Side-chain changes in an antibody Fv modelled against a DUF7367 protein

The target was a DUF7367 domain-containing protein, or possibly a single domain of it. The site was a mostly helical surface that combined aromatic and charged side chains, and the binder was an antibody Fv. All structures and binding effects reported here were predicted by computation, and none was measured.

Target sequence: MILDDGTLVNLENVAECIKQNGERHLTEHGGSPDDPYHIKFKQAIDYIVNCIETRQTIPMNLRTFALKVVYNRREKYTIKQMAKILNSIGTIKC

Starting design: VH: EVQLVQSGAEVKKPGSSVKVSCKASGYTSRYALVSWVRQAPGQGLEWMGEIIPKEGLTYYAQKFQGRVTITADESTSTAYMELSSLRSEDTAVYYCARLESGKSEVTYWGQGTLVTVSS VL: NFMLTQPHSVSESPGKTVTISCTRSSGSIRSSHVQWYQQRPGSAPTTVIYRNDKRPSGVPDRFSGSIDSSSNSASLTISGLKTEDEADYYCQSFDSTTLTWVFGGGTKLTVL

A model of the two together, with the target as the first chain:
């Protein structure tokens, strides 16, 4: 995937970034795996990661959620670049 | 201890919308989930949907998908439920139910808001 | 999706013990926590049991909850029945695949 500014995007790295930040966020929560917040947070992360891996469109509320989750740690991407990546997932053809 | 206070009863015409509020006070969890549950006269409890206010994540029962919108304002500790295209069968008491995830995990209930839909 | 089935009504005398069942139609009753709510006439529900068998602060210890895997059900047991226990009782659980709440149909407890 290449952004309009010429940036080469590795979608596997984007998915891993979201997954790792989601895991860090849940660790900071300190709750158990069967806590209702923990279950729903993890399921949202897992759904987004699956959308990226399968090139499926991410629902808009989940794109907003993903940007919050990675706000402070986005690998090498800016917040604007990350937003463009997440908005483009469902339009990528293999 | 958590207390939930809902907005007052409403009388609505068919085809209109209603927005019910639910304000939380007391020692509340920042990881709480707020659900909306309705009860038609003489009937059981029916789950409509929920929001996780901290994350802005919403989930809706399929029956209400497209008609219900659940929002929250963390600065005021208030959740909202808006139901559109009202019909007479939407006449019910609407409850907010706050699950104190990350703390007690007890569900607290608002006092209920009667919504009457009549022509 | 699964359903939670409760008896429509139960009755018992003051001082006696009653058990209200809540049977799950598919998947294991143990896969999600079960809550029990009491609703007195004209009032909002209140939680009497959460996480299968735990009581909120202020709920008398004569209220107890249990899970039985063999019948795939949850139970609310009320011992030492008082007239003030006369109410509707709902069980509730979570469907972790659809992220929804599931309520039982409710049980009307009459204390005679």
């Amino acid at each position: 995937m290449i952004l309009d500014d010429g940036t080469l995007v590795n979608l596997e790295n984007v998915a891993e970034c979201i997954k790792q930040n989601g895991e860090r966020h849940l660790t900071e929560h300190g709750g158990s795996p069967d806590d209702p917040y923990h279950i729903k947070f993890k399921q949202a992360i897992d759904y987004i990661v699956n959308c990226i891996e399968t090139r499926q469109t991410i629902p808009m509320n989940l794109r907003t959620f993903a940007l919050k989750v990675v706000y402070n740690r986005r690998e090498k991407y800016t917040i604007k670049q990350m937003a463009k990546i997440l908005n483009s997932i469902g339009t990528i053809k293999c | 201890e958590v207390q939930l206070v809902q907005s007052g009863a409403e009388v609505k015409k068919p085809g209109s919308s209603v927005k019910v509020s639910c304000k939380a006070s007391g020692y509340t969890s920042r990881y709480a989930l707020v659900s909306w549950v309705r009860q038609a006269p003489g009937q059981g409890l029916e789950w409509m949907g929920e929001i996780i206010p901290k994350e802005g994540l919403t989930y809706y029962a399929q029956k209400f998908q497209g008609r219900v919108t659940i929002t929250a304002d963390e600065s005021t500790s208030t959740a909202y439920m808006e139901l559109s295209s009202l019909r007479s069968e939407d006449t019910a008491v609407y409850y907010c139910a706050r699950l104190e995830s990350g703390k007690s995990e007890v569900t607290y209930w608002g006092q209920g808001t009667l919504v009457t839909v009549s022509s | 999706n699964f359903m939670l089935t409760q008896p429509h009504s139960v009755s018992e005398s003051p001082g006696k013990t009653v058990t209200i069942s809540c049977t799950r139609s598919s998947g294991s009753i143990r896969s999600s926590h079960v809550q029990w709510y009491q609703q007195r006439p004209g009032s909002a529900p209140t939680t009497v049991i959460y996480r299968n068998d735990k009581r909120p602060s202020g709920v008398p210890d004569r209220f107890s909850g249990s899970i039985d895997s063999s019948s795939n059900s949850a139970s609310l047991t009320i011992s030492g029945l008082k007239t003030e226990d006369e109410a509707d009782y709902y069980c509730q659980s979570f469907d972790s695949t659809t992220l929804t709440w599931v309520f039982g149909g409710g049980t009307k407890l009459t204390v005679l």

Numbering runs sequentially along each chain and follows no antibody scheme. Binder residues are labelled heavy or light, and residues without a chain label belong to the target. In the starting model, the heavy-chain loops gathered around D35, P36, Y37 and K40, with CDR-H2 extending to F41, F65 and K68, while CDR-L3 met K40 and Q43. Each round was built on and compared with the best design so far, called the template.

Round 1 introduced light H33Y/K54Q. Light H33, in CDR-L1, had only grazed D34, and light K54, in CDR-L2, had no lasting target contact. If these changes went ahead, the prediction was that the template would remain the better binder. The tyrosine still only grazed D34 and the glutamine engaged nothing, so the contacts did not explain the loss.

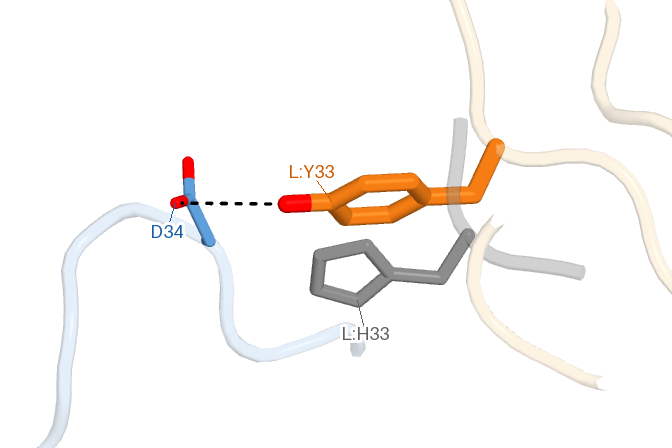
Light H33Y beside D34, with the old side chain in gray, the new one in orange and the target in blue. These views use one predicted model apiece and draw its polar contacts as dashes; the text follows the consensus of the predictions, so the two can differ.

Round 2 made heavy I52M in CDR-H2, where the isoleucine had rested against Y37 and K40. Grafting it onto the template greatly improved the predicted grip, and this design became the template. Methionine kept those partners and also reached F41, suggesting that a longer, flexible chain fitted the aromatic patch better. Elsewhere, heavy Y31 met H25, light F94 met P36 and heavy S101 exchanged a hydrogen bond to the Y37 backbone for one to H29, while heavy E55 lost its bonds to H25 and K68.

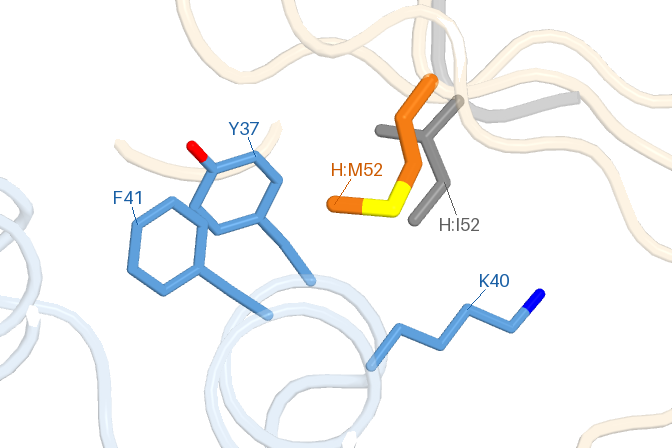
Heavy I52M with Y37, K40 and F41.

Round 3 combined heavy L99Y/light H33Y. The leucine, in CDR-H3, had lain against P36, and the histidine had brushed S32 and D34. Relative to the template, the computed outcome was a gain, and both changes were carried forward. Heavy Y99 lay against D35 and hydrogen-bonded to it, light Y33 made no stable contact, and light W101 settled onto P36. The contacts suggested a heavy-chain effect, but neither change was made alone.

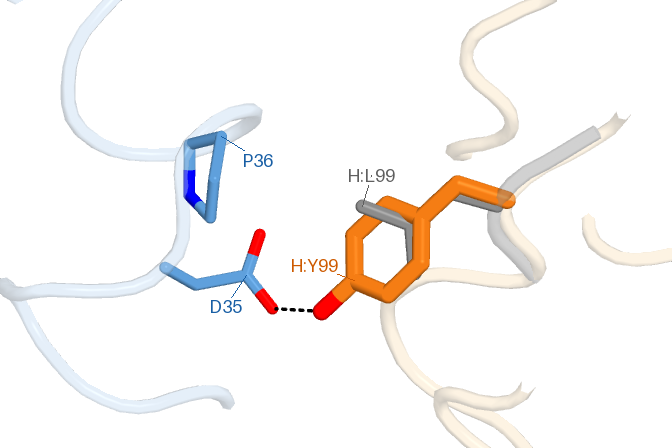
Heavy L99Y with D35 and P36.

Round 4 tested heavy G56K at a CDR-H2 glycine in marginal contact with K68. The change was expected to leave affinity about the same, and it was not kept. The lysine likewise only skimmed K68, so it probably lay too far out for its charge to matter.

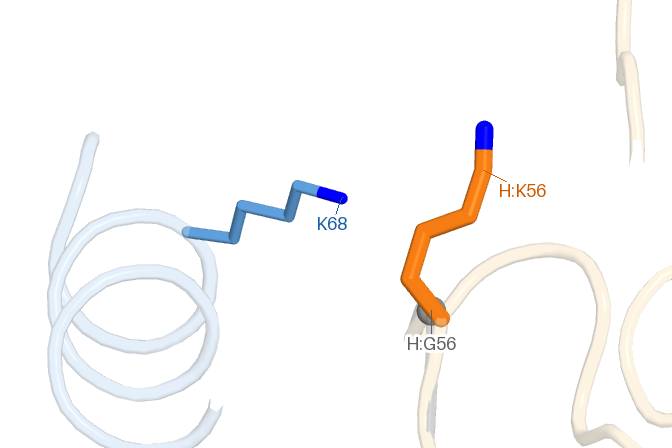
Heavy G56K near K68.

Round 5 made heavy M52F, replacing the methionine that touched Y37, K40 and F41. With this change in place, the template was predicted to be the better binder. Phenylalanine retained the same partners, but heavy K54 lost its backbone hydrogen bond to K68 and heavy E55 its packing against Y37. Although other contacts formed, the rigid ring may have unsettled the surrounding loop.

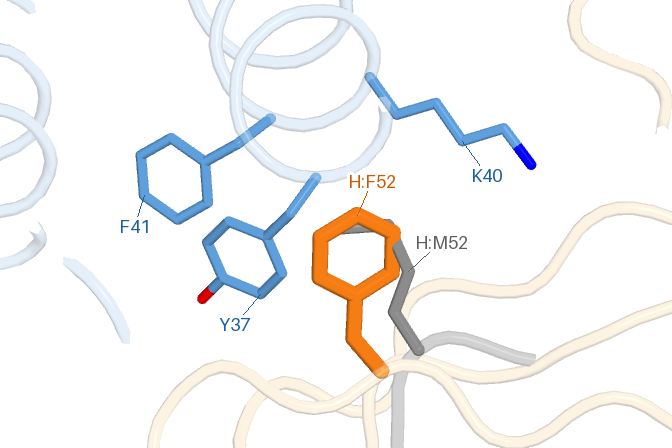
Heavy M52F with Y37, K40 and F41.

Round 6 tested heavy Y99F, removing the hydroxyl from the tyrosine that packed against and hydrogen-bonded to D35. Grafting it onto the template loosened the modelled grip. Phenylalanine touched D35 and P36 without the hydrogen bond, and light W101 left P36. A wholly nonpolar ring was probably a poor neighbour for the D35 carboxylate, screening it from water while offering no polar partner.

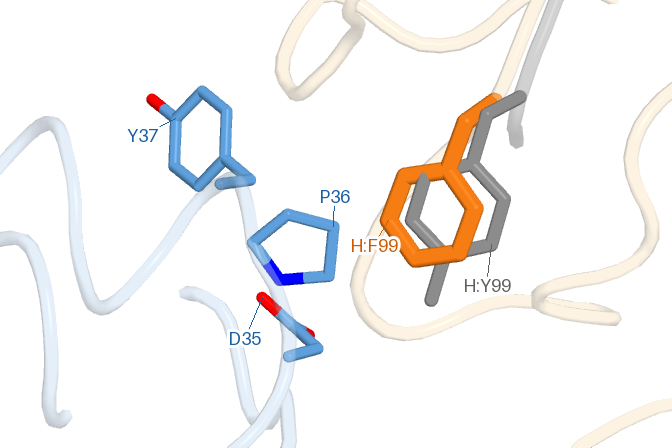
Heavy Y99F with D35, P36 and Y37.

Round 7 introduced heavy L57W in CDR-H2, where the leucine had leaned on F65. The predicted outcome against the template was a large loss. Tryptophan lay against N61 and L62 instead of F65, and heavy M52 lost contact with K40. The indole was probably too bulky for the space that leucine had filled.

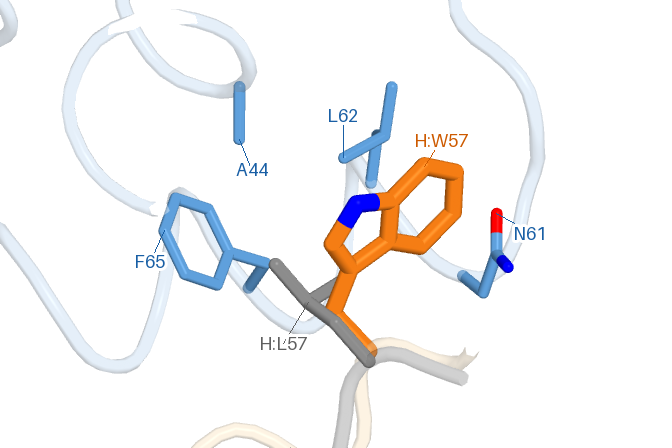
Heavy L57W with A44, N61, L62 and F65.

Round 8 made heavy Y99T, again replacing the tyrosine bonded to D35. Affinity was expected to remain essentially intact, and the template was retained. Threonine had no persistent target contact, heavy S101 lost its bond to D35 and light W101 left P36, while light Y33 bonded to S32 and heavy E105 packed against D35. The tyrosine's hydrogen bond therefore appeared dispensable, perhaps because a small polar residue left D35 open to water.

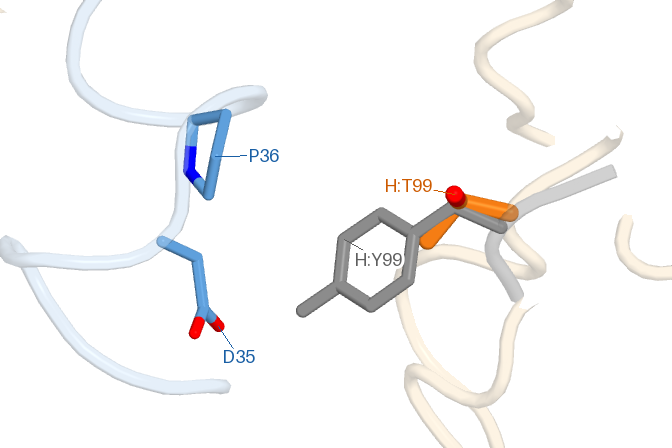
Heavy Y99T with D35 and P36.

Round 9 tested heavy E50H at the CDR-H2 glutamate that formed a salt bridge with K40. If it went ahead, the template was predicted to be by far the better binder. Histidine touched K40 but formed no salt bridge, and heavy Y99 replaced light W101 against P36. The likely cause was that a mostly neutral imidazole could not balance the lysine's positive charge.

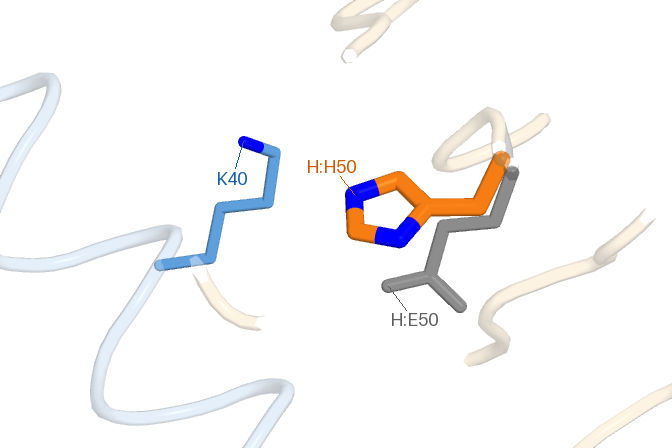
Heavy E50H beside K40.

Round 10 made light F94Y in CDR-L3, where the phenylalanine had nestled against P36, I39 and K40. Adding it to the template weakened the predicted grip. Tyrosine held only P36, and light W101 lost its own contact there. The hydroxyl, which needs room and a polar partner, may have pushed the ring out of a largely nonpolar seat.

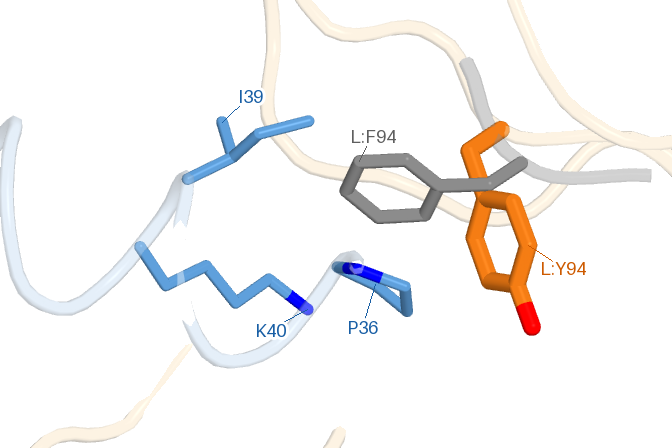
Light F94Y with P36, I39 and K40.

Round 11 tried light F94V, replacing the same ring on P36, I39 and K40 with a small branched side chain. Compared with the template, the computed outcome was a loss. Valine made no sustained contact, and light W101 again left P36. Hydrophobic character alone seemed insufficient without the reach of phenylalanine.

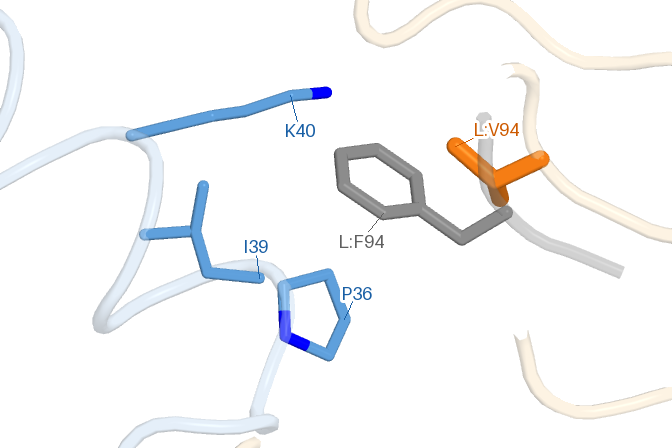
Light F94V with P36, I39 and K40.

Round 12 introduced heavy S101D in CDR-H3. The serine had hydrogen-bonded to H29 and D35 and rested on Y37. The change was expected to lower affinity. Aspartate stayed against Y37 but lost the hydrogen bonds and brought a negative charge close to D35. Repulsion probably contributed, especially with heavy E105 already near that carboxylate.

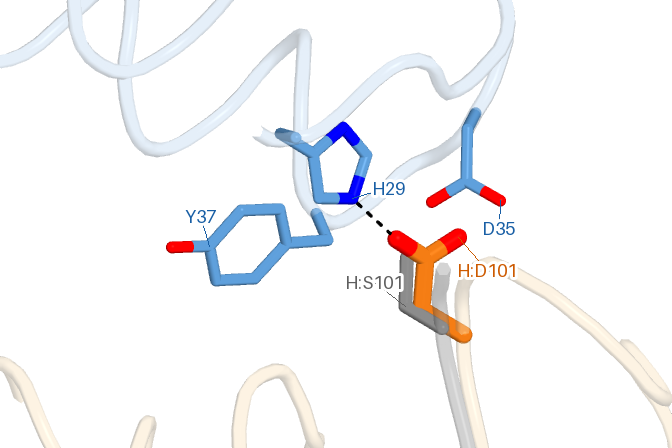
Heavy S101D with H29, D35 and Y37.

Round 13 paired heavy E55D/light K54Q. The glutamate, in CDR-H2, had hydrogen-bonded to Y37 and lain against Y37, F41 and F65, whereas the lysine had no regular partner on the target. If both changes went ahead, the template was predicted to be roughly matched, and neither was adopted. Aspartate reproduced the glutamate's contacts and glutamine stayed unengaged, suggesting that the shorter acid could do the same job.

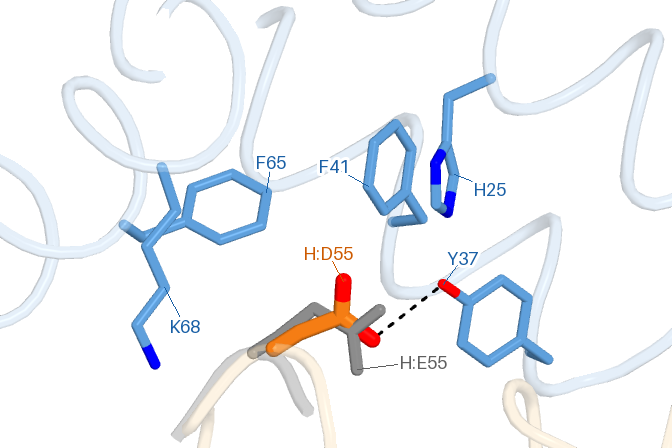
Heavy E55D with H25, Y37, F41, F65 and K68.

Round 14 combined heavy M52L/G102R. The methionine had touched Y37, K40 and F41, and the CDR-H3 glycine had just brushed H29. Grafting the pair onto the template loosened the computed grip. Leucine kept Y37 and K40 but missed F41, while arginine bonded to the H29 backbone and lay along H29, G30 and G31. The missing F41 contact, shared with the original isoleucine, was a plausible cause, though the effects of the two changes could not be separated.

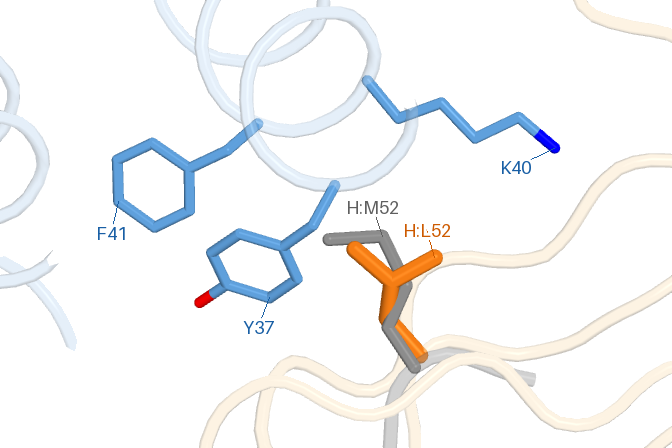
Heavy M52L with Y37, K40 and F41.

Round 15 made heavy Y59R at a CDR-H2 tyrosine that lay against K40. The modelled outcome, set against the template, was a loss. Arginine found no stable target contact, and heavy E55 lost touch with F41. An aromatic ring can cover a lysine's hydrocarbon stem, whereas another positive side chain was probably repelled.

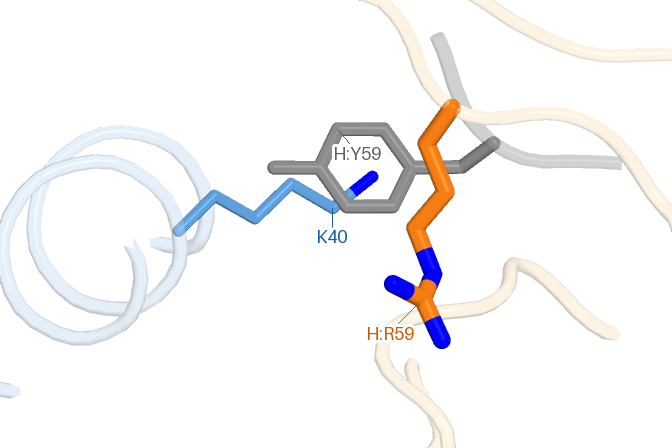
Heavy Y59R beside K40.

Round 16 tested heavy E55W, replacing the glutamate that bonded to Y37 and touched Y37, F41 and F65. It was expected to leave affinity largely unchanged and was not kept. Tryptophan preserved those contacts, added H25, K68 and V69, and bonded to K68 through its backbone. Losses nearby may have offset this, since heavy Y31 left H25, heavy M52 left K40 and heavy K54 gave up its bond to K68.

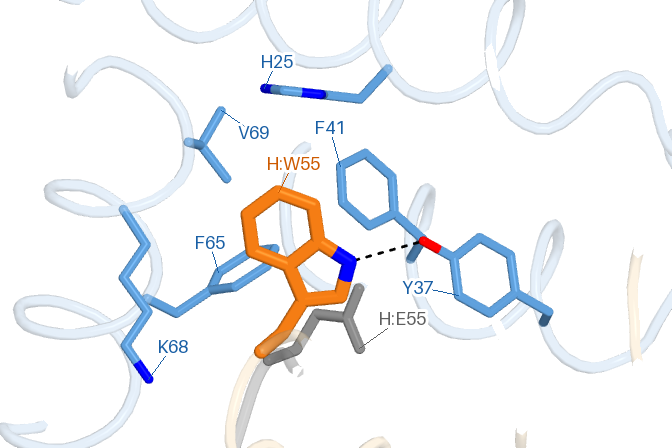
Heavy E55W with H25, Y37, F41, F65, K68 and V69.

Round 17 made light T100S at a CDR-L3 threonine with no lasting target contact. With the change in place, the design was predicted to bind about as well as the template, which was retained. Light S96 gained a contact with I39, but the new serine engaged nothing, so the missing methyl group probably mattered little.

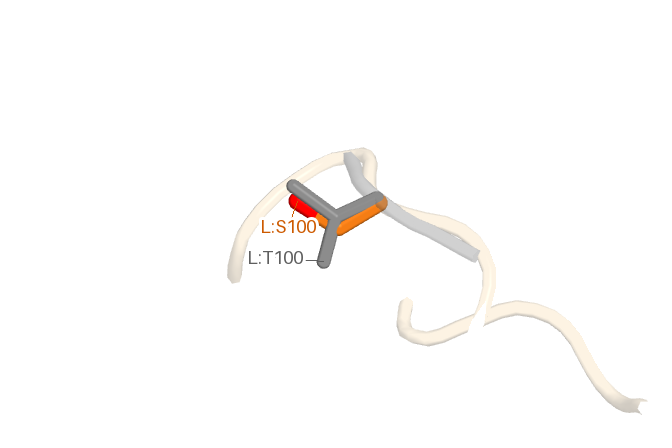
Light T100S, with no target residue near enough to be drawn.

Round 18 combined heavy Y99W/light L99F. The tyrosine had touched and bonded to D35, and the CDR-L3 leucine had rested on K40 and Q43. Grafting both onto the template greatly weakened the predicted grip. Tryptophan touched D35 and P36 without a hydrogen bond, and phenylalanine kept the leucine's partners. Light F94 lost I39 and K40, and light W101 lost P36. The larger rings may have crowded these neighbours, but neither change could be singled out.

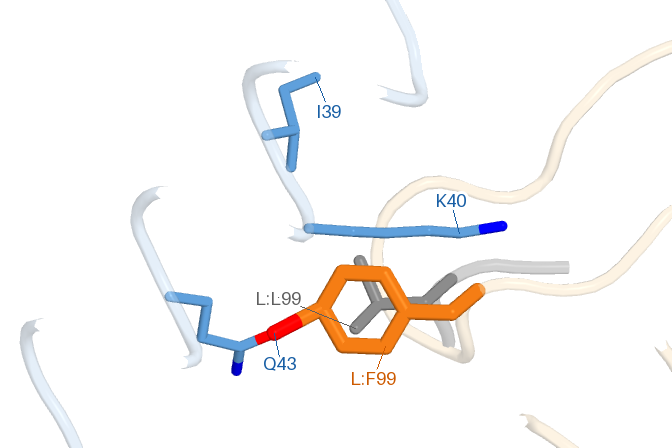
Light L99F with I39, K40 and Q43.

The best design overall was the template established in round 3, carrying heavy I52M/L99Y and light H33Y. It was predicted to bind far better than the starting design, and its interface was modelled with confidence.

Final design: VH: EVQLVQSGAEVKKPGSSVKVSCKASGYTSRYALVSWVRQAPGQGLEWMGEIMPKEGLTYYAQKFQGRVTITADESTSTAYMELSSLRSEDTAVYYCARYESGKSEVTYWGQGTLVTVSS VL: NFMLTQPHSVSESPGKTVTISCTRSSGSIRSSYVQWYQQRPGSAPTTVIYRNDKRPSGVPDRFSGSIDSSSNSASLTISGLKTEDEADYYCQSFDSTTLTWVFGGGTKLTVL

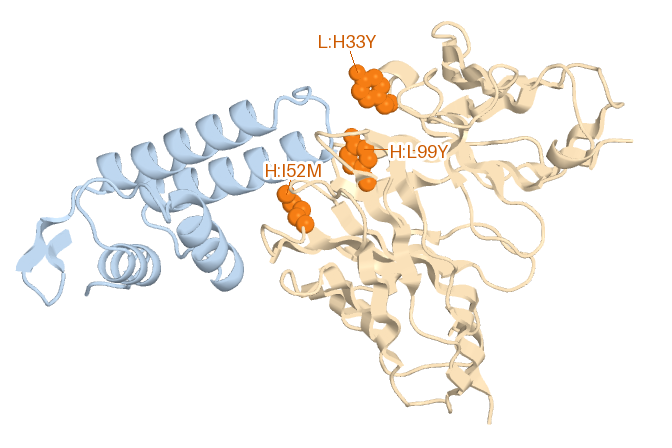
The whole final complex, with the target in pale blue, the binder in pale orange and the side chains that differ from the start as orange spheres.

Taken together, the predictions favored a binder that fitted CDR-H2 closely to Y37, K40, F41 and F65. Methionine at heavy 52 gave the clearest gain, apparently by reaching F41 without the rigidity of a ring, and leucine suited heavy 57 against F65. Around K40, they favored glutamate at heavy 50 for the salt bridge, tyrosine at heavy 59 for packing, and phenylalanine at light 94, which also covered P36 and I39. Heavy Y31, heavy L33, light L99 and light W101 supplied further packing but were not tested individually.

Near D35, the predictions favored neutral side chains bearing a hydroxyl, namely serine at heavy 101 and tyrosine or threonine at heavy 99. Heavy 55, heavy 56 and light 100 tolerated the replacements tried without benefit. The predictions argued against removing the acid that paired with K40, adding positive charge beside K40, and placing further negative charge or a nonpolar ring beside D35. They also disfavored bulky rings at heavy 52 and heavy 57, and either shrinking light F94 or giving it a hydroxyl.